The target is the flagellar protein FliT from Methylobacter.

Target sequence: MLNNLQTITVYEHVRTITGQMLEAAHIRDWEQMITLESRCTQYVNLLKTEGSVEPLSGDLRKKKVQLIQDIMKNDRAIRDITHPWMNELSTLINTIGTQHKLELSCAANNNF

Starting minibinder: DDDEEEDAEREELTEEARGAIKEYKKALKKARRVRANGADDDDLDEAERELQKAFKELVKEFRKLLRFAGKRMHSVFQRQENR

Co-folded model of the target and the binder:
């Protein structure tokens, strides 16, 4: 079981990871997003199973609320980027010259 | 246990997405090689079809993973906000 400070630290890790996922979404880095999602899930599961059950008060509660708001803001931004990105890619699938357009759209530098 | 089922589902989705990326990269590399070698139209068409199929699978698997991840995030953190 995590104490209250350890629990806050795990929230901080989740905020950091979702921020990194947002950056990966901006550059369309599929592999980094999968890696970061896996790490994020490990910390989220840790919160579910080991997180402190004691109500927080004072500055720790304010920090937890801010962390949750930041995490959910990052998640929303990730969705706002990736949803149209997936729709754009689905539109490209059936066009002539698919290889050329995929190279220009999906991976400007390295195709992942 | 519900947690064990979610972990198994997440692991399957992650493995499928990684596999789809690998197949897409393989198909893209093949299509580039076939085009660079001046292959005939039948070989080019085959390589393009394989690339398109791999790309369809990649988009499909990645969309599934993102949807699962978002649902899990909202379920956990919406409940925690009041605690």
């Amino acid at each position: 079981m995590l104490n209250n400070l350890q629990t806050i630290t795990v929230y901080e890790h989740v905020r950091t990871i979702t921020g990194q996922m947002l950056e990966a979404a901006h550059i369309r880095d599929w592999e980094q997003m999968i890696t970061l999602e896996s790490r994020c899930t490990q910390y989220v599961n840790l919160l579910k199973t080991e997180g402190s059950v004691e109500p927080l008060s004072g500055d720790l509660r304010k920090k937890k609320v801010q962390l949750i708001q930041d995490i959910m803001k990052n998640d929303r931004a990730i969705r706002d980027i990736t949803h149209p990105w997936m729709n754009e890619l689905s539109t490209l699938i059936n066009t002539i010259g698919t290889q050329h357009k995929l190279e220009l759209s999906c991976a400007a530098n390295n195709n992942f | 246990d519900d947690d064990e089922e979610e972990d198994a589902e997440r692991e399957e989705l992650t493995e499928e997405a990684r596999g789809a990326i690998k197949e897409y990269k393989k198909a893209l590399k093949k299509a580039r090689r076939v085009r660079a070698n001046g292959a005939d139209d039948d070989d080019l068409d085959e390589a393009e079809r394989e690339l398109q199929k791999a790309f369809k699978e990649l988009v499909k698997e990645f969309r599934k993973l993102l949807r699962f991840a978002g649902k899990r995030m909202h379920s956990v953190f919406q409940r925690q906000e009041n605690r």

Every structure and binding outcome here is a computed prediction, not a measurement.

## Trial 1

The binder takes R18->I, E48->Q, R63->L and E81->Q. R18 and E81 rest against target I34 and I68, E48 hydrogen-bonds to the target's Q99 backbone, and R63 to its M86 backbone, N87 and S90. Versus the starting design, this variant is predicted to be the weaker binder. It cannot be placed reliably on the target. Leucine cannot make R63's hydrogen bonds, but any of the swaps could be responsible.

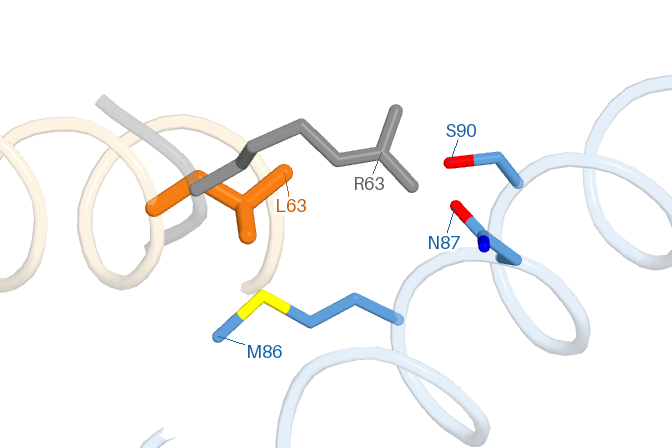
R63->L beside target M86, N87 and S90, with the old side chain gray, the new one orange and target residues blue. Only one of the repeated predictions is pictured each time, with dashes for its possible hydrogen bonds; the text counts only contacts that most of the models share.

## Trial 2

Next come R18->H, Y24->H and F77->W. R18 meets target I34 and Y24 meets target F112, while F77, late in the binder's second helix, sits among target Y11, V14, V44, L47, I68, I71 and M72. With these swaps, the binder is predicted to grip far worse. No dependable complex emerges, so it is only a guess that tryptophan overfills that hydrophobic pocket.

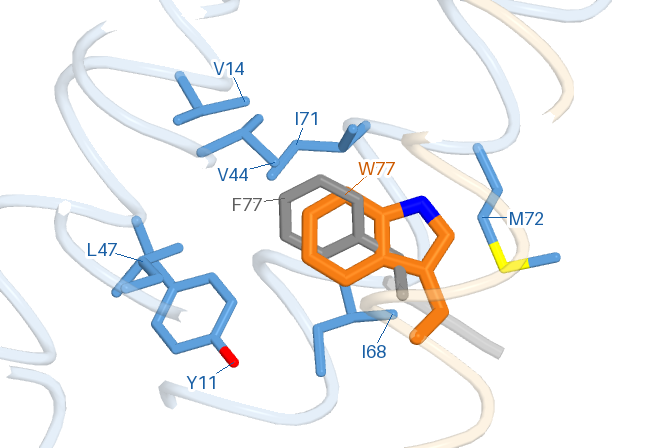
F77->W among target Y11, V14, V44, L47, I68, I71 and M72.

## Trial 3

K25->E changes a lysine that pairs with target E31, and L58->F a leucine against target W30; both also touch target F112. The computed outcome is a large loss of binding, with no trustworthy pose. Glutamate facing E31 would turn attraction into repulsion, though crowding by the new ring is also possible.

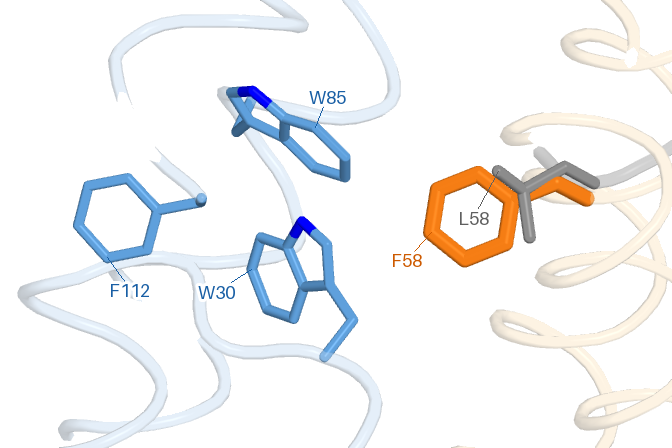
L58->F near target W30, W85 and F112.

## Trial 4

V59->T and A69->F both lie in the second helix, where the old residues touch target L89 and E37, respectively. The expected effect is that binding gets much stronger, and this becomes the parent sequence for the next trial.

The binder shifts. T59 meets target W85 and M86, F69 reaches target M21 and C40 as well as E37, and L66 gains target M33, while some contacts with target F112 and I93 go. The ring plausibly fills space that alanine left empty, although T59 may share the credit.

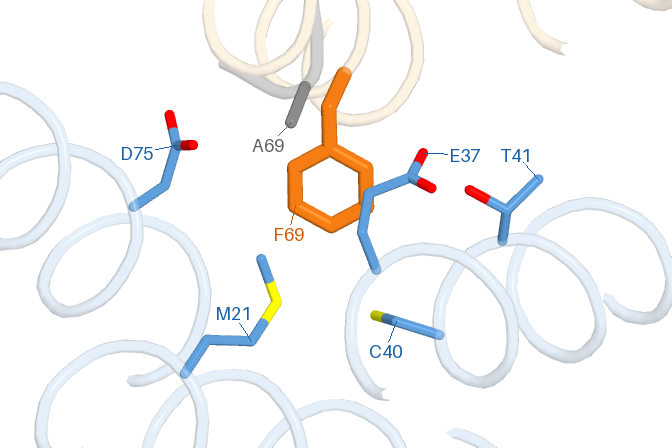
A69->F with target M21, E37, C40, T41 and D75.

## Trial 5

The swaps are Y24->W, K60->V, L66->T and E81->L. L66 nestles against target M33 and I78; the others only graze the target, Y24 at W30, K60 at M86 and E81 around I68. The modelled verdict is destabilizing for binding.

L81 gains target V65 and I68, but W24 and V60 make no lasting contact, and T66 merely brushes target T82. A short, polar threonine seems a poor substitute for leucine on that greasy patch.

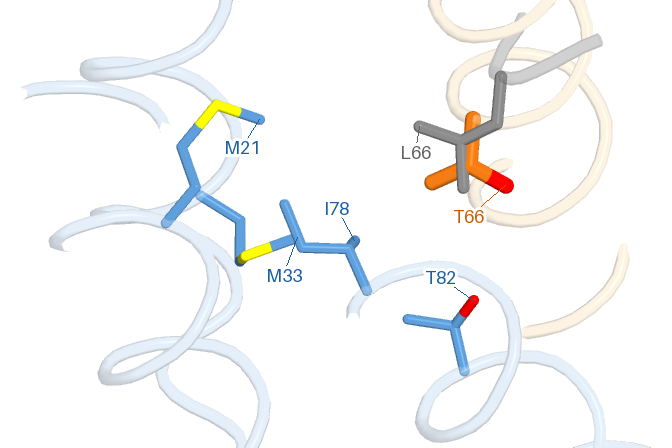
L66->T with target M21, M33, I78 and T82.

## Trial 6

This trial combines D3->E, R10->I, R63->Y and R72->E. D3 and R10, in the first helix, form salt bridges with target K48 and E37. R63 now only skims target T82, and R72 target T41 and N45. For this binder, the set is predicted to hinder binding.

E72 pairs with target K48 and Y63 leans on target M86, but E3 and I10 lose the original salt bridges. The new charge pair apparently does not cover the costs.

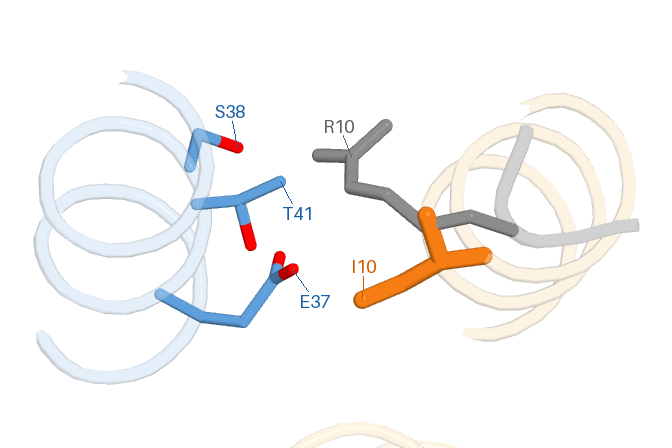
R10->I beside target E37, S38 and T41.

## Trial 7

M73->G and E81->P alter a methionine lying against target V44 and D75 and a glutamate grazing target R61, K64 and I68. Versus the parent sequence, this is predicted to be a far weaker binder. It adopts a different pose, with neither new residue holding the target. Glycine and proline both disfavor helices, so this end of the second helix may be destabilized.

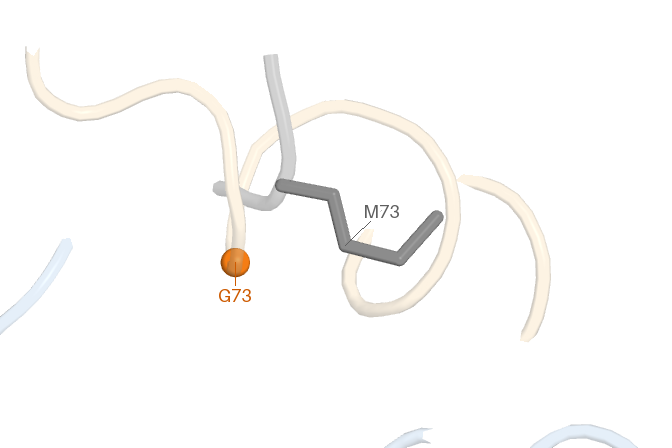
M73->G, with the old binder laid onto the new pose and no target residue near enough to draw.

## Trial 8

L65->A and E81->N change residues with only glancing contacts, L65 at target I34 and E37, and E81 around target I68. The binder is expected to grip far worse, and no reliable pose is found. Such light contacts do not explain the drop; perhaps L65 supports the binder's own fold.

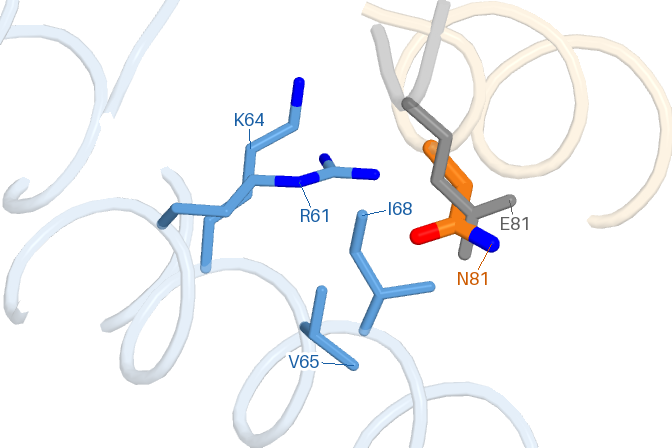
E81->N near target R61, K64, V65 and I68.

## Trial 9

The swaps are T14->R, L44->F and G70->S. T14 just reaches target I34 and E37, L44 has no regular partner, and G70 skims target D75 and R79. The predicted outcome is a gain in binding, and all three enter the parent sequence.

R14 lies along target I34 and S38 and pairs with E37, F44 finds target I96, and S70's hydroxyl suits the charged D75 and R79, hydrogen-bonding to both. Each underused position acquires a partner, so any could contribute.

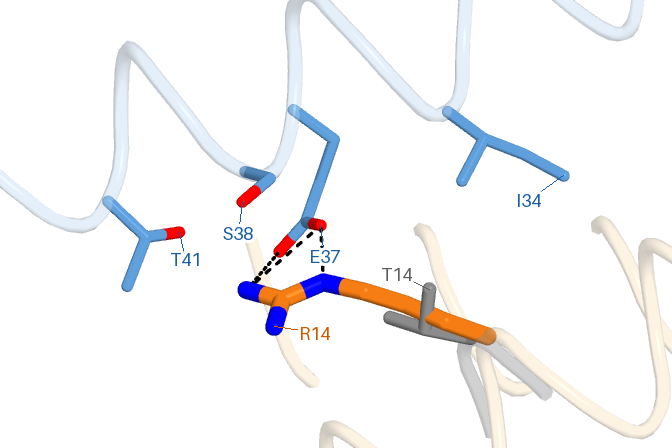
T14->R with target I34, E37, S38 and T41.

## Trial 10

Here the binder takes F55->A, F62->L, F69->A and R72->M. F55 contacts target W85 and L89; F62, target W30, M33, I34 and W85; and F69, target M21, E37 and C40. R72 touches target V44 and hydrogen-bonds to target N45. The predicted effect is weaker binding.

A55 keeps only L89, L62 only W30 and A69 only E37, while M72 touches N45 without the hydrogen bond. Stripping so much hydrophobic packing from the second helix is a reasonable explanation.

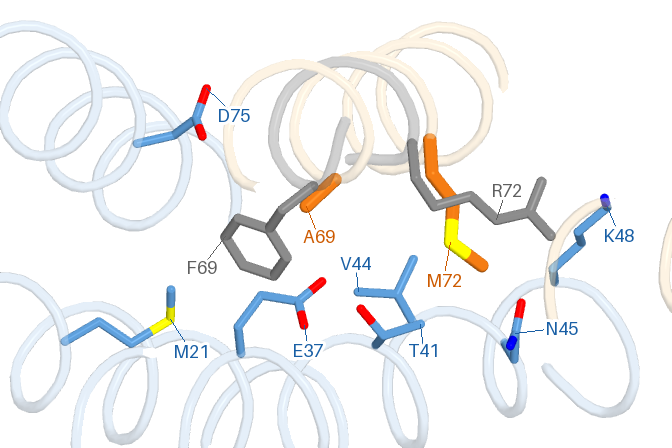
R72->M and F69->A with target M21, E37, T41, V44, N45, K48 and D75.

## Trial 11

R35->H changes a residue on the fringe of target I96, H100 and E103, and F62->M revisits the ring against target W30, M33, I34 and W85. The computed verdict is neutral, and the parent sequence stays.

H35 loses touch with the target, but M62 keeps all the ring's partners. This suggests that the site needs hydrophobic reach more than aromaticity.

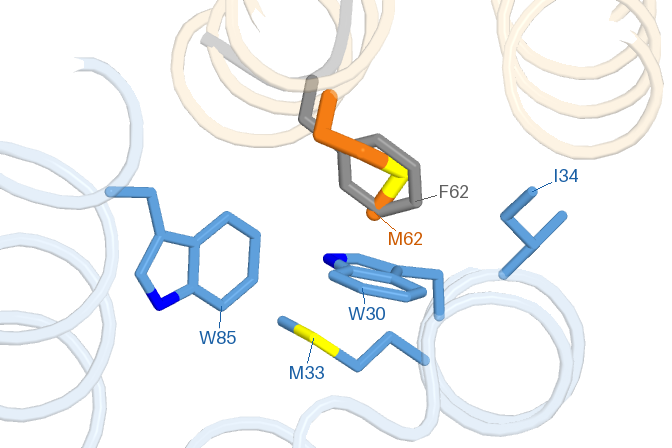
F62->M among target W30, M33, I34 and W85.

## Trial 12

The swaps are K56->V, L65->H and R72->D. K56 brushes target M86, L65 rests on target E37, and R72 bonds to target N45, close to the like charge of target K48. Together they are predicted to hinder binding severely.

V56 settles against M86 and H65 hydrogen-bonds to E37, but D72 loses N45 and forms no salt bridge with K48. M73 also loses target D75. Aspartate may be too short here, and a polar residue at 65 may be costly too.

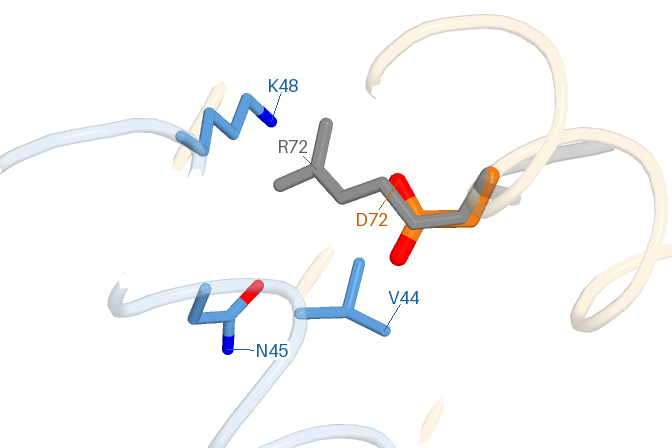
R72->D near target V44, N45 and K48.

## Trial 13

F55->A returns, paired with V76->A. F55 lies against target W85 and L89, and V76 against target V44 and K48. Versus the parent sequence, this variant is expected to be the weaker binder.

The pose shifts: A55 touches target L89 and I93, A76 hardly reaches V44, and F62 loses W85. Valine may be a useful wedge at 76, but the swaps cannot be separated.

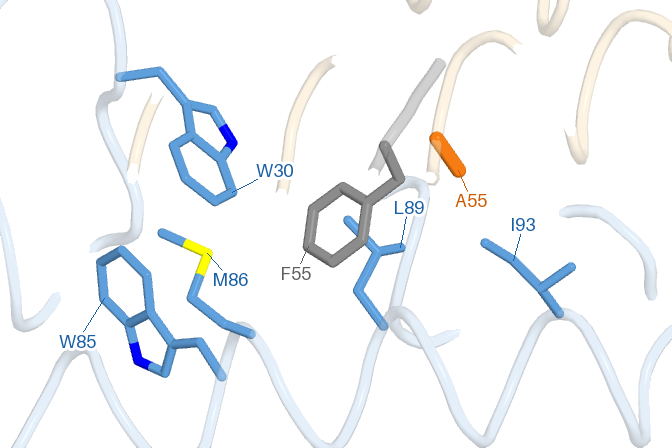
F55->A with target W30, W85, M86, L89 and I93.

## Trial 14

F62->W enlarges the ring beside target W30, M33, I34 and W85, and R72->K keeps the charge beside target V44 and N45. The modelled grip is worse.

Both retain their partners, and W62 adds target M86. However, A17, R63 and L65 lose target I34, H83 and E37, respectively, hinting that the larger ring props the surfaces apart.

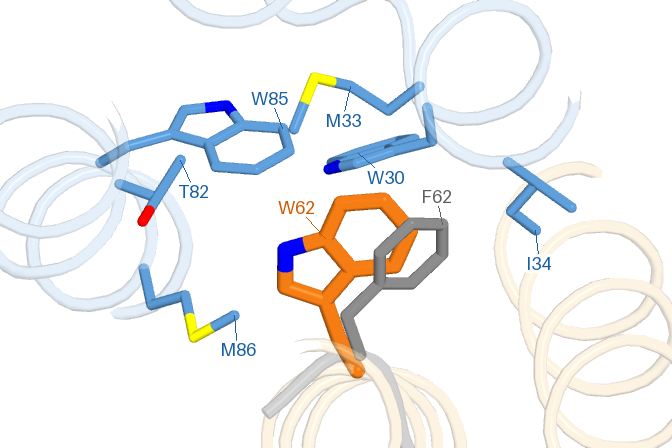
F62->W with target W30, M33, I34, T82, W85 and M86.

## Trial 15

R14->E reverses the charge paired with target E37, while E48->F and H74->F change residues touching target I93 and M72. The predicted outcome is no real change in binding, and none is kept.

E14 retains only target I34, F48 stays on I93, and F74 scarcely meets M72. Binder E6 gains a salt bridge with target K48, so R14's bridge may be dispensable or simply compensated.

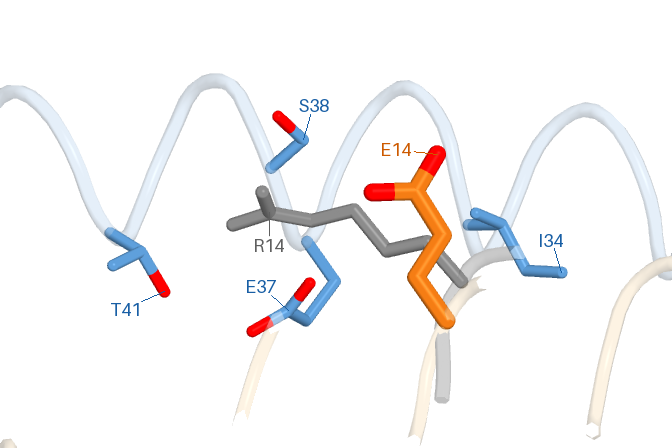
R14->E beside target I34, E37, S38 and T41.

## Trial 16

The swaps are R10->N, R35->A, F55->A and R63->I. R10 pairs with target E37, R35 grazes the area around target H100, F55 contacts target W85 and L89, and R63 hydrogen-bonds to target H83. The expected effect is stronger binding, and this becomes the parent sequence.

N10 hydrogen-bonds to E37, A35 sits against H100, A55 keeps L89, and I63 skims target T82. Elsewhere, Y24, R32 and F69 gain target L89, I96 and T18. Smaller side chains may let the binder seat better. F55->A also appeared in two losing variants, so its own effect is unresolved.

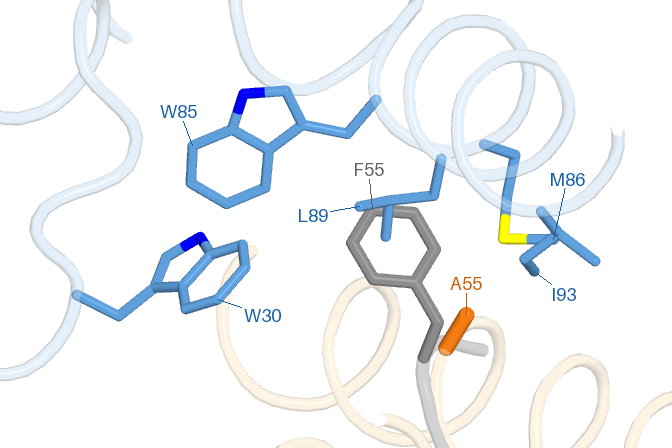
F55->A alongside target W30, W85, M86, L89 and I93.

## Trial 17

This trial makes I21->L, K25->L, D40->P and R72->M. I21 meets target W30 and E31, K25 pairs with E31, loop residue D40 brushes target H100, and R72 bonds to target N45. The computed verdict is destabilizing for binding.

L21 and P40 preserve their contacts, but L25 leaves the target and M72 keeps only target T41 and V44. Losing the salt bridge and hydrogen bond is a plausible cause.

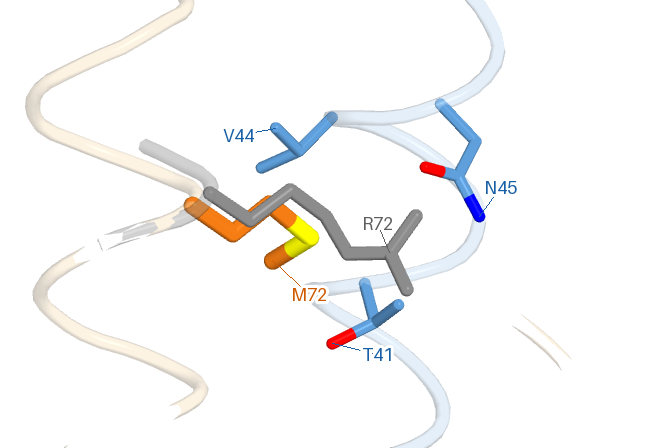
R72->M with target T41, V44 and N45.

## Trial 18

The swaps are Y24->F, K29->A and R79->Q. Y24 lies against target W30 and L89, K29 has no target partner, and binder R79 sits near the like charge of target K48. The set is predicted to be binding-neutral and is not kept.

F24 holds the same partners, suggesting the hydroxyl is unnecessary. A29 and Q79 stay clear of the target, and removing the charge clash brings no evident benefit.

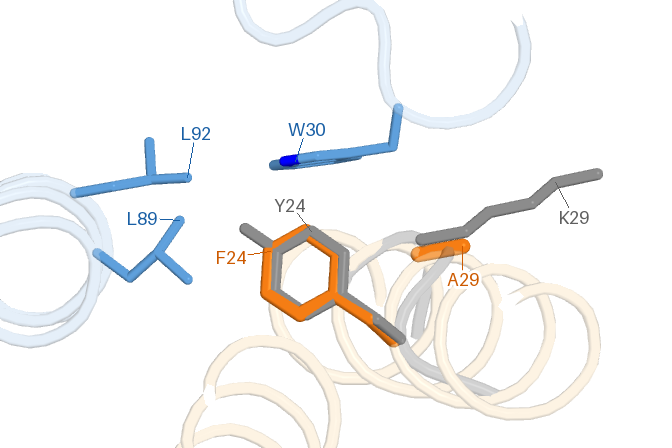
Y24->F and K29->A with target W30, L89 and L92.

## What the predictions favor

The best design comes from trial 16 and also carries the swaps of trials 4 and 9. It is predicted to bind far better than the start, with a confidently modelled interface.

Final sequence: DDDEEEDAENEELREEARGAIKEYKKALKKARRVAANGADDDDFDEAERELQKAAKELTKEFIKLLRFFSKRMHSVFQRQENR

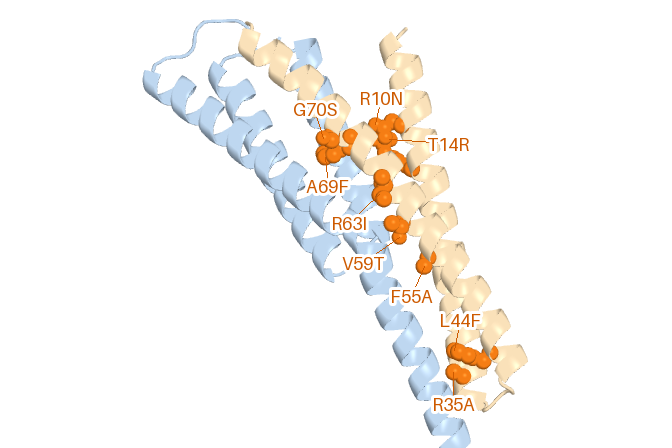
The final complex, with the target pale blue, the binder pale orange and side chains that differ from the start as orange spheres.

No swap was tested alone, so these preferences are inferences. The predictions favor a hydrophobic ridge along the binder's second helix: phenylalanine or methionine at 62 against target W30, M33, I34 and W85; leucine at 66 against target M33 and I78; phenylalanine at 69 toward target M21 and C40; and M73, V76 and F77 along the target surface running from V44 to I68 and M72. Binder F44 extends the contact to target I96.

Around this ridge, they favor matched polar partners: binder K25 for target E31, N10 for target E37, S70 for target D75 and R79, R72 for target N45, and acidic D3 and E6 near target K48. Every variant replacing R72 fared worse, whereas positions 14, 35 and 55 look more forgiving.

They disfavor tryptophan at 62 or 77, shrinking the ridge's side chains, replacing L65 or K25, and putting glycine at 73 with proline at 81.